# Editing an antibody Fv against a Mucilaginibacter Rieske domain

The target was a Rieske domain-containing protein from Mucilaginibacter, and the sequence used may represent just one domain of it. The site lay mainly on beta strands and their adjoining loops, with a short helix at its edge. All structures and binding outcomes described here came from a model, and none was measured.

Target sequence: MAWYKVADAANLSTSFLMKVTAGGKQLCLVKADEKLYAVSATCPHAGADLSKGRCEEGKLVCPFHRYKYNLSTGRGDLGQNDFIRTYAVEQRDDGIYVEIKSFFENFRNRF

Starting Fv, heavy and light chains: VH: EVQLVESGGGLVQPGRSLRLSCAASGFTSLGGRMHWVRQVPGKGLEWVSGISSDSSKIGYVKSVKGRFTISRDNAKNSLYLQMNSLRAEDTALYYCVKTIIFSGYGHYFHSWGQGTLVTVSS VL: DIQMTQSPSTLSASVGDRVTITCRASQSISGYLAWYQQKPGKAPKFLIYKTSSLYRGTPSRFSGSGDGTEFSLTISSLQPDDFATYYCLENDDIYYTFGQGTKVEIK

This is the structural model for those sequences.
Amino acid sequence: MAWYKVADAANLSTSFLMKVTAGGKQLCLVKADEKLYAVSATCPHAGADLSKGRCEEGKLVCPFHRYKYNLSTGRGDLGQNDFIRTYAVEQRDDGIYVEIKSFFENFRNRF
Amino acid sequence: EVQLVESGGGLVQPGRSLRLSCAASGFTSLGGRMHWVRQVPGKGLEWVSGISSDSSKIGYVKSVKGRFTISRDNAKNSLYLQMNSLRAEDTALYYCVKTIIFSGYGHYFHSWGQGTLVTVSS
Amino acid sequence: DIQMTQSPSTLSASVGDRVTITCRASQSISGYLAWYQQKPGKAPKFLIYKTSSLYRGTPSRFSGSGDGTEFSLTISSLQPDDFATYYCLENDDIYYTFGQGTKVEIK
């Protein structure tokens, strides 16, 4: 597994929703109410860019069909039957880091 | 690397006041929660007070509420504790502490100063 | 207010022993539990976050477990560097509560 720096400390505001790249993956980096999340940037319903949506009380709202995803679990709202992938994230003194597990580790953890 | 240096401790009589300061360095901005934790020599740790990055959330342990005031000045990378109406049981080593954030909303004590000693006795 | 009760208060052990320290919350906690190590005259050192995750640099002989109200820290094979006092710490938003500490002594 590897940790990738995705944001510098100089640009850290109290809240944001932005798209970042780590380990060849496109992610949404979300900070609101001193809570920090990293999730997949692609909405599973229609392929929309979730970074162009908005954050509502711990949920990420897709800009197209207003589908909602819990930022802590990735679980879609009741009735959606979908999920987005979440990633480990750490705010350090010099910036924000996201963990991308190797293909081997991802395979083992599934089973 | 974050460095935290406390100052303002000393020997005072009961009922008097002290103001503790903590200077933070080794980073480009002070963006995390900050806290005061105290320890009577040879005894356990006690959380005293905490303050969020924008000062919108402030907490105190019950025994100091109404007597102590936490504040911060982000432009100066500084944390303060105004301690009024001091009592003998406030005698302790006072640590300045900064948190880091893990996986959503886990705020964990990570950077600690060396502490400043406060002694309250007649 | 949440109370954290840590046991034992003092534990005597030899190098190589398996050591377990427990921490009990007065009510179920939904926040994350952490463990800290403190040596005399030093500030506490961060060991474990989120109940069971090792912080970077924490030796693999350390492990944490638990949920709800019952938590433990285990050292699988005690080393000379591990003689110290250990604290559990819970947080509820801006509020934090330490356990009383467990002193791990040689012999």
């Amino acid at each position: 597994m590897a940790w990738y720096k995705v944001a510098d400390a100089a640009n850290l505001s109290t809240s944001f929703l932005m798209k970042v790249t780590a380990g060849g993956k496109q992610l949404c980096l979300v900070k609101a109410d001193e809570k920090l999340y990293a999730v997949s940037a692609t909405c599973p319903h229609a392929g929309a860019d979730l970074s162009k949506g908005r954050c509502e009380e711990g949920k990420l709202v897709c800009p197209f069909h207003r589908y909602k995803y819990n930022l802590s679990t990735g679980r879609g709202d009741l009735g959606q039957n979908d999920f987005i992938r979440t990633y480990a994230v750490e705010q350090r003194d010099d910036g924000i880091y996201v963990e991308i597990k190797s293909f081997f580790e991802n395979f083992r953890n599934r089973f | 690397e974050v460095q935290l240096v406390e100052s303002g401790g000393g020997l005072v009589q009961p009922g008097r006041s002290l103001r503790l300061s903590c200077a933070a360095s080794g980073f480009t901005s002070l963006g995390g929660r900050m806290h005061w934790v105290r320890q009577v020599p040879g005894k356990g740790l006690e959380w005293v007070s905490g303050i969020s990055s924008d000062s919108s959330k402030i907490g105190y342990v019950k025994s100091v509420k109404g007597r102590f005031t936490i504040s911060r000045d982000n432009a100066k990378n500084s944390l303060y504790l105004q301690m009024n109406s001091l009592r003998a049981e406030d005698t302790a080593l006072y640590y300045c502490v900064k948190t880091i954030i893990f996986s959503g909303y886990g705020h964990y004590f990570h950077s600690w100063g060396q502490g400043t000693l406060v002694t309250v006795s007649s | 207010d949440i109370q954290m009760t840590q046991s034992p208060s003092t534990l005597s052990a030899s190098v190589g022993d398996r050591v377990t320290i427990t921490c009990r919350a007065s009510q179920s906690i939904s926040g994350y539990l952490a463990w800290y190590q403190q040596k005399p005259g030093k500030a506490p050192k961060f060991l474990i976050y989120k109940t069971s995750s090792l912080y970077r640099g924490t030796p693999s002989r350390f492990s944490g477990s638990g949920d709800g109200t019952e938590f433990s820290l285990t050292i699988s094979s005690l080393q000379p560097d591990d003689f110290a006092t250990y604290y559990c710490l819970e947080n509820d938003d801006i509020y934090y509560t330490f356990g009383q500490g467990t002193k791990v002594e040689i012999k």

Numbering runs sequentially along each chain and follows no antibody scheme. In the starting model, CDR-H3 made backbone hydrogen bonds to target L36, V89 and Q91. Heavy-chain R33, S53 and H107 surrounded target E34, while heavy-chain K98 and light-chain R56 formed salt bridges with target D93 and E90, respectively.

Each design was made from, and compared with, the best one so far, which I call the reference. Initially that was the starting Fv.

## The CDR-H3 tip and CDR-L2

The first design combined heavy-chain G104T and Y105R, and predicted binding was diminished by the pair. In the reference, G104 shared a backbone hydrogen bond with target L36, and Y105 rested against target K35. The edited complex could not be placed reliably, leaving no new contacts to read. Branched threonine may have strained the loop, or arginine may have been repelled by the lysine, but the two effects could not be separated. Neither edit was kept.

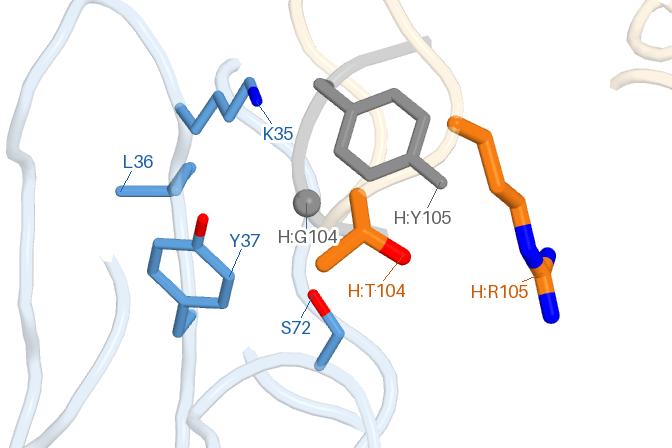
Heavy-chain G104T and Y105R are shown with target K35, L36, Y37 and S72, with old side chains gray, new ones orange and target residues blue. These views use one predicted model apiece and draw its polar contacts as dashes; the description keeps to bonds found in a majority of the models.

Heavy-chain G104N left the binder about as potent as the reference in the prediction. The backbone bond to target L36 gave way to packing against target Y37 and S72, plus a hydrogen bond to S72. The new contacts may have offset the lost one, so this position evidently had room for a side chain. The reference stayed as it was.

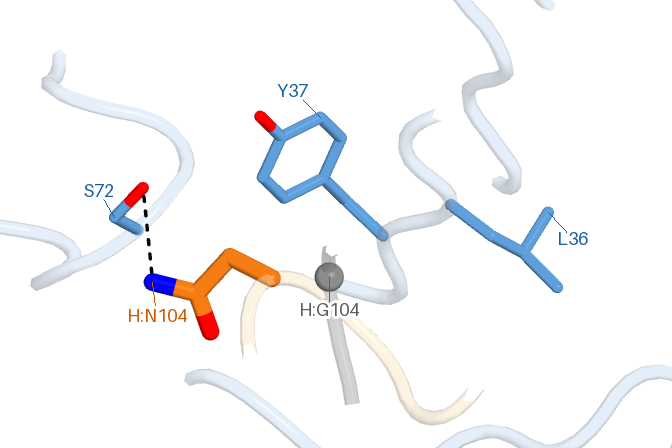
Heavy-chain G104N is shown with target L36, Y37 and S72.

It seemed from the model that the light-chain R56S variant bound less strongly than the reference. R56 had formed a salt bridge with target E90, although it also sat near the like charge of target R92. With serine, the binding arrangement became uncertain. Serine is short and neutral, so I infer that the salt bridge was worth more than any relief from repulsion. Arginine was retained.

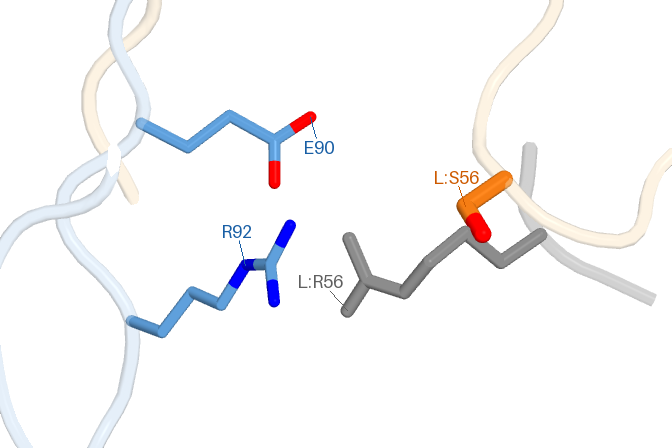
Light-chain R56S is shown with target E90 and R92.

## CDR-H1 and the contacts along the strands

The computed affinity of the heavy-chain T28V variant was about the same as the reference's. This CDR-H1 threonine only grazed target A9 and A10 in the helix, and valine made no lasting contact. Swapping a hydroxyl for a methyl at the fringe probably changed little, and the edit was not adopted.

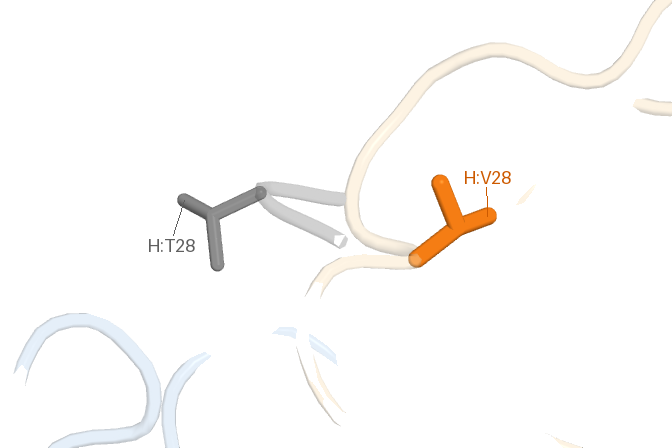
Heavy-chain T28V is shown with the old binder overlaid on the new pose and no target residue near enough to draw.

With heavy-chain G31Y and G104R together, predicted affinity was maintained. G31 had brushed target Q91, whereas tyrosine brushed target L12 and T14. Arginine at 104 exchanged the backbone bond to target L36 for packing on target S72 and a hydrogen bond to its backbone. As with asparagine, reaching S72 brought no evident gain, although here the two edits could have masked each other. Both were dropped.

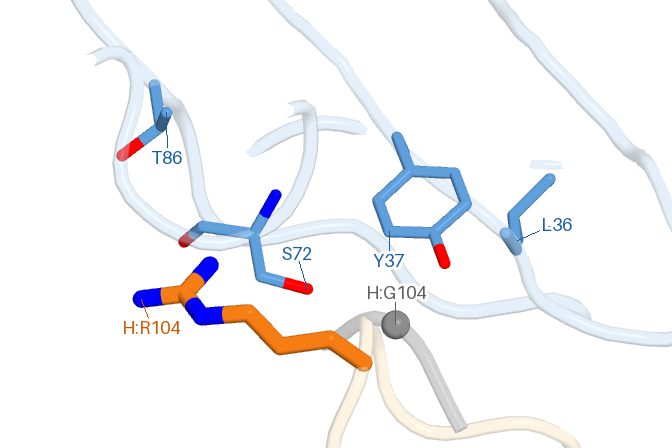
Heavy-chain G104R is shown with target L36, Y37, S72 and T86.

The heavy-chain S103A variant was predicted to engage the target less strongly than the reference did. S103 made a backbone-to-backbone hydrogen bond with target V89, and the alanine complex had no dependable pose. Alanine has the same backbone groups, so that bond alone did not explain the result. The missing hydroxyl was the likelier cause, since it can hydrogen-bond to a strand or steady its own loop. Serine stayed.

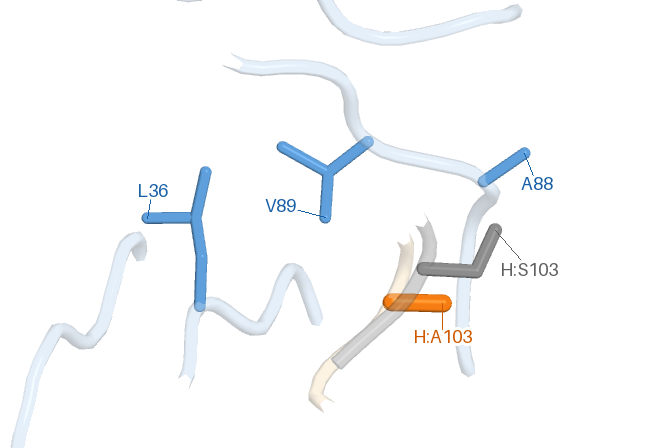
Heavy-chain S103A is shown with target L36, A88 and V89.

Next came light-chain Y55H, in CDR-L2, and modelled binding was essentially unaffected by it. Tyrosine had made only glancing contact with target E90, and histidine made no consistent contact. Unlike its neighbor R56, this residue appeared to contribute little, and the reference was unchanged.

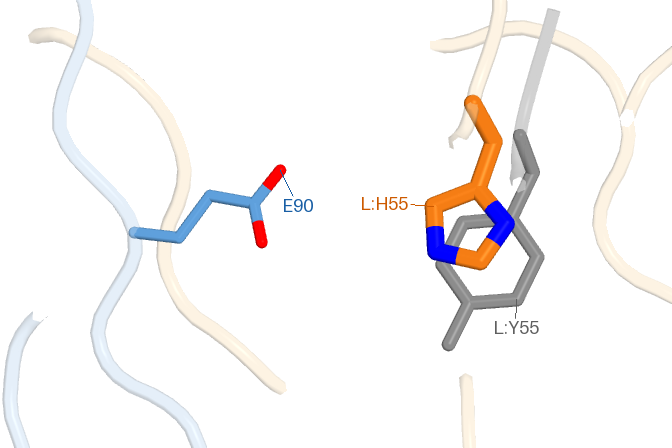
Light-chain Y55H is shown with target E90.

## The residues around target E34

Heavy-chain R33K and S53D together rendered the binder less potent than the reference, according to the model. R33 had packed against target E34 and formed a salt bridge with it, while S53 in CDR-H2 bonded to it through both backbone and side chain. No trustworthy pose emerged for the variant. Lysine keeps the charge but lacks arginine's broad hydrogen-bonding group, and aspartate would put a negative charge beside the glutamate. Either could have hurt, and neither was kept.

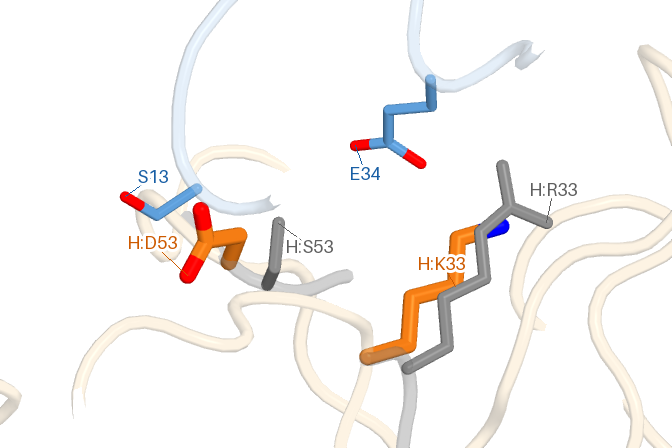
Heavy-chain S53D and R33K are shown with target S13 and E34.

The design with heavy-chain S53N and I101S seemed to bind less strongly than the reference in the prediction. Besides altering the serine that held target E34, it removed an isoleucine that packed on target L36 and Q91 and shared a backbone bond with Q91. Its placement was also uncertain. Serine at 101 would offer much less nonpolar surface, and asparagine at 53 might fit the glutamate poorly. Both replacements of S53 came with a second edit, so neither showed that serine was essential. This pair was also discarded.

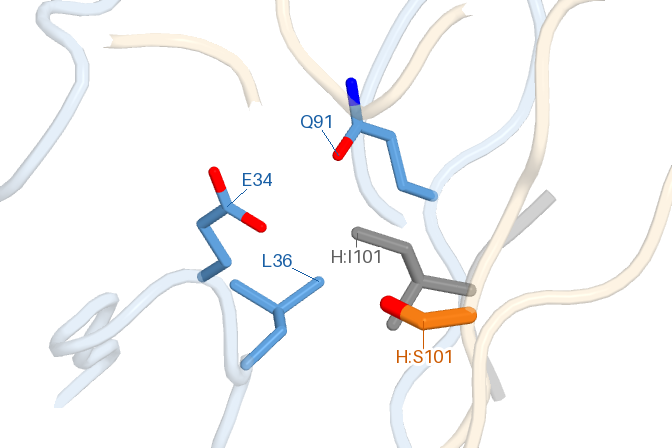
Heavy-chain I101S is shown with target E34, L36 and Q91.

## The target strand from V89 to R92

The predicted affinity of the heavy-chain F102H variant was far higher than the reference's. Both phenylalanine and histidine packed on target E90. Elsewhere, heavy-chain S103 gained packing on target V89, and heavy-chain G104 lost its backbone bond to target L36. These shifts did not explain so large a gain. Plausibly, a smaller, polar ring suited the neighboring carboxylate better than a purely hydrophobic one. This design became the reference.

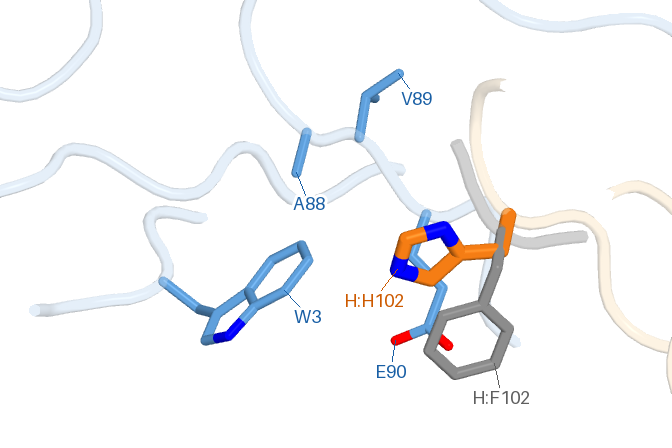
Heavy-chain F102H is shown with target W3, A88, V89 and E90.

When heavy-chain G32Y and Y105N were added, computed affinity increased. Neither G32 nor Y105 had steady contact with the target in the F102H reference. The new tyrosine in CDR-H1 hydrogen-bonded to the backbone of target R92, and the asparagine packed on target K35. Heavy-chain G104 regained its bond to target L36, while heavy-chain S103 lost its packing on target V89. Tyrosine could plausibly span a gap that glycine could not, but the credit belonged to the pair. Both edits were carried into the new reference.

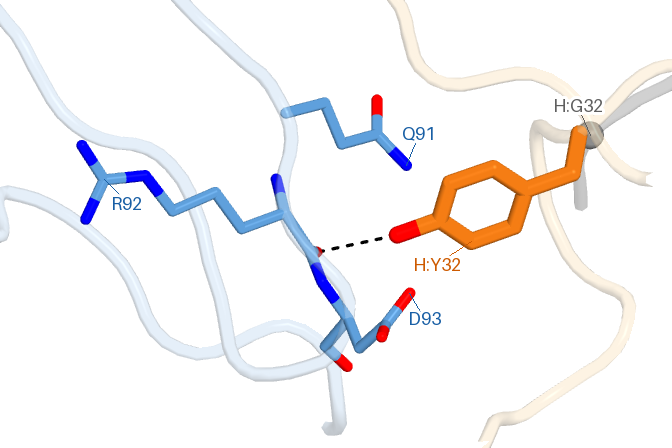
Heavy-chain G32Y is shown with target Q91, R92 and D93.

The heavy-chain S103T variant engaged the target more strongly than the reference did in the model. In this background, serine bonded to the backbone of target V89 through both its own backbone and its hydroxyl. Threonine kept both bonds and added packing on V89, while heavy-chain L30 gained packing on target T14. Taken with the alanine result, this suggested that the hydroxyl mattered and that an extra methyl could make use of the adjacent valine. The edit was kept, giving a new reference.

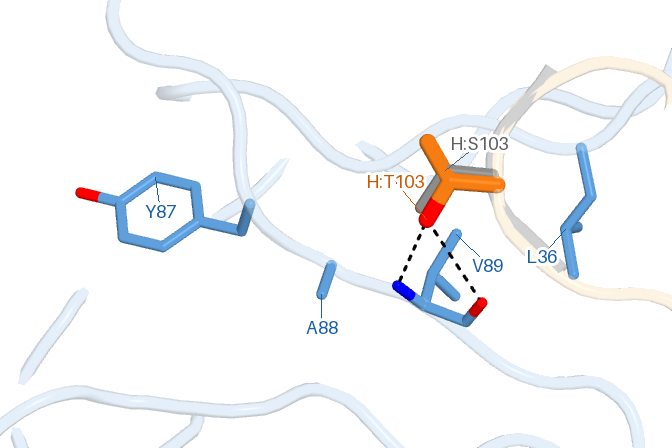
Heavy-chain S103T is shown with target L36, Y87, A88 and V89.

## The interface rim and the loop beside target L36

The next design carried heavy-chain G26S, and predicted binding was about unchanged. Glycine had lightly touched target D93, and serine held no stable contact. Heavy-chain V2 gained a backbone hydrogen bond to D93, and heavy-chain L30 moved from target T14 to target A9 and L12. The rim seemed able to rearrange without net benefit, so the edit was left out.

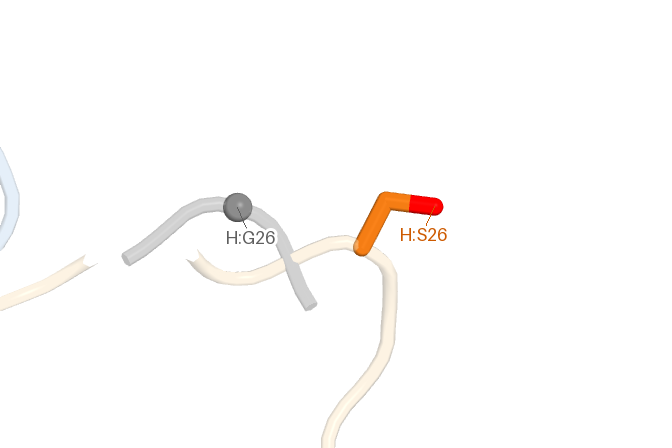
Heavy-chain G26S is shown with no target residue close enough to draw.

Light-chain Y55H, tried again on the current reference, left the binder about equally potent in the prediction. Both rings only skimmed target E90. In the heavy chain, F27 gained packing on target D93 and H102 gained a hydrogen bond to E90, but G31 lost a backbone bond to target Q91 and I100 lost its packing on E90. These changes may have balanced out, and tyrosine remained.

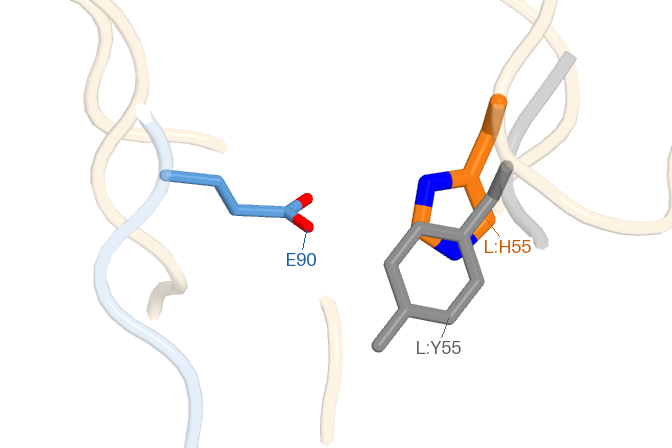
Light-chain Y55H is shown with target E90.

The heavy-chain L30V variant appeared, as modelled, to bind about as strongly as the reference. Leucine packed on target T14, whereas the shorter valine just reached target L12. Losing the T14 contact had no clear cost, suggesting that it was dispensable. The reference kept leucine.

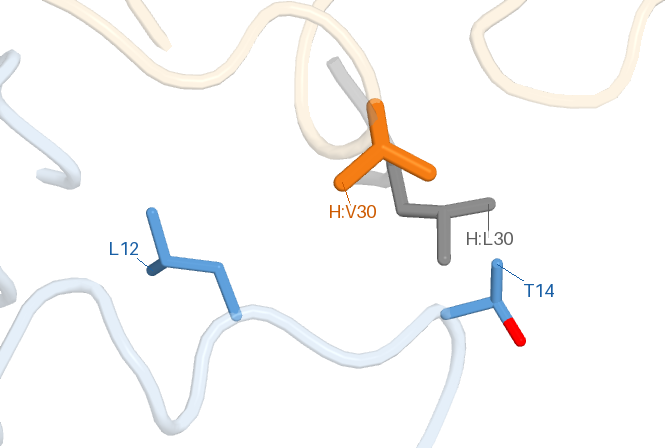
Heavy-chain L30V is shown with target L12 and T14.

The predicted affinity of the heavy-chain G104P variant was far lower than the reference's. Glycine's backbone bond to target L36 disappeared, and proline found no steady contact. Heavy-chain N105 bonded to the L36 backbone instead, and heavy-chain I100 shifted from target E90 to R92. Earlier designs had lost the G104 bond without penalty, so its loss was probably not the whole cause. Proline restricts backbone angles and lacks an amide hydrogen, and it may have distorted the loop. The edit was rejected.

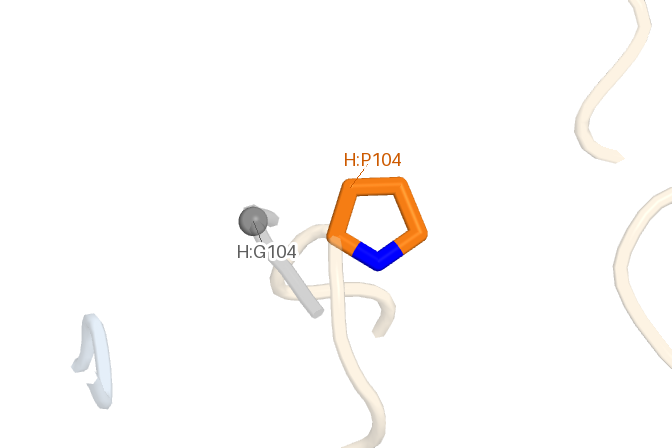
Heavy-chain G104P is shown with the old binder overlaid on the new pose and no target residue near enough to draw.

## The resulting interface

The best design overall carried heavy-chain G32Y, F102H, S103T and Y105N, with the light chain unchanged. It was predicted to bind far better than the starting Fv, and its interface was modelled with confidence.

Final Fv sequence: VH: EVQLVESGGGLVQPGRSLRLSCAASGFTSLGYRMHWVRQVPGKGLEWVSGISSDSSKIGYVKSVKGRFTISRDNAKNSLYLQMNSLRAEDTALYYCVKTIIHTGNGHYFHSWGQGTLVTVSS VL: DIQMTQSPSTLSASVGDRVTITCRASQSISGYLAWYQQKPGKAPKFLIYKTSSLYRGTPSRFSGSGDGTEFSLTISSLQPDDFATYYCLENDDIYYTFGQGTKVEIK

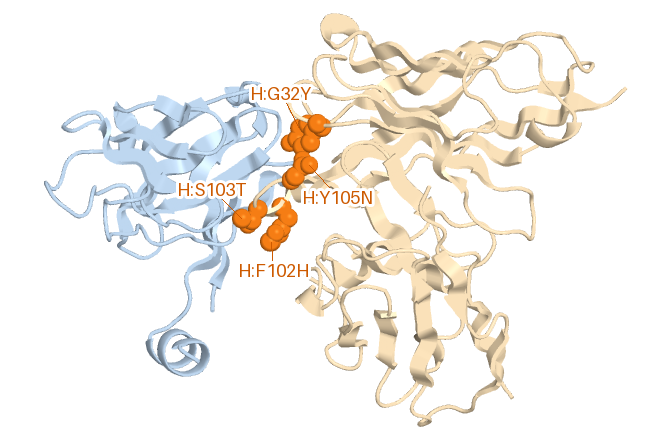
The whole final complex is shown with the target pale blue, the binder pale orange and side chains differing from the start as orange spheres.

The predictions favored a binder that followed the target's V89 to R92 strand with CDR-H3. That meant backbone bonds from heavy-chain I101 and T103, a polar ring at heavy-chain 102 beside target E90, and a hydroxyl plus a methyl at heavy-chain 103 against target V89. Heavy-chain Y32 and N105 were favored as a pair, reaching target R92 and K35.

The target's acidic residues were met by positive or hydrogen-bonding partners: light-chain R56 for E90, heavy-chain R33, S53 and H107 for E34, and heavy-chain K98 and S111 for D93. Of these, only R56 was tested alone. The edits tried at heavy-chain 26, 28 and 30 and light-chain 55 made little difference.

The predictions argued against proline at heavy-chain 104, losing the hydroxyl at heavy-chain 103, and trading light-chain R56 for serine. More tentatively, they favored leaving the partners of target E34 and the nonpolar side chain at heavy-chain 101 intact.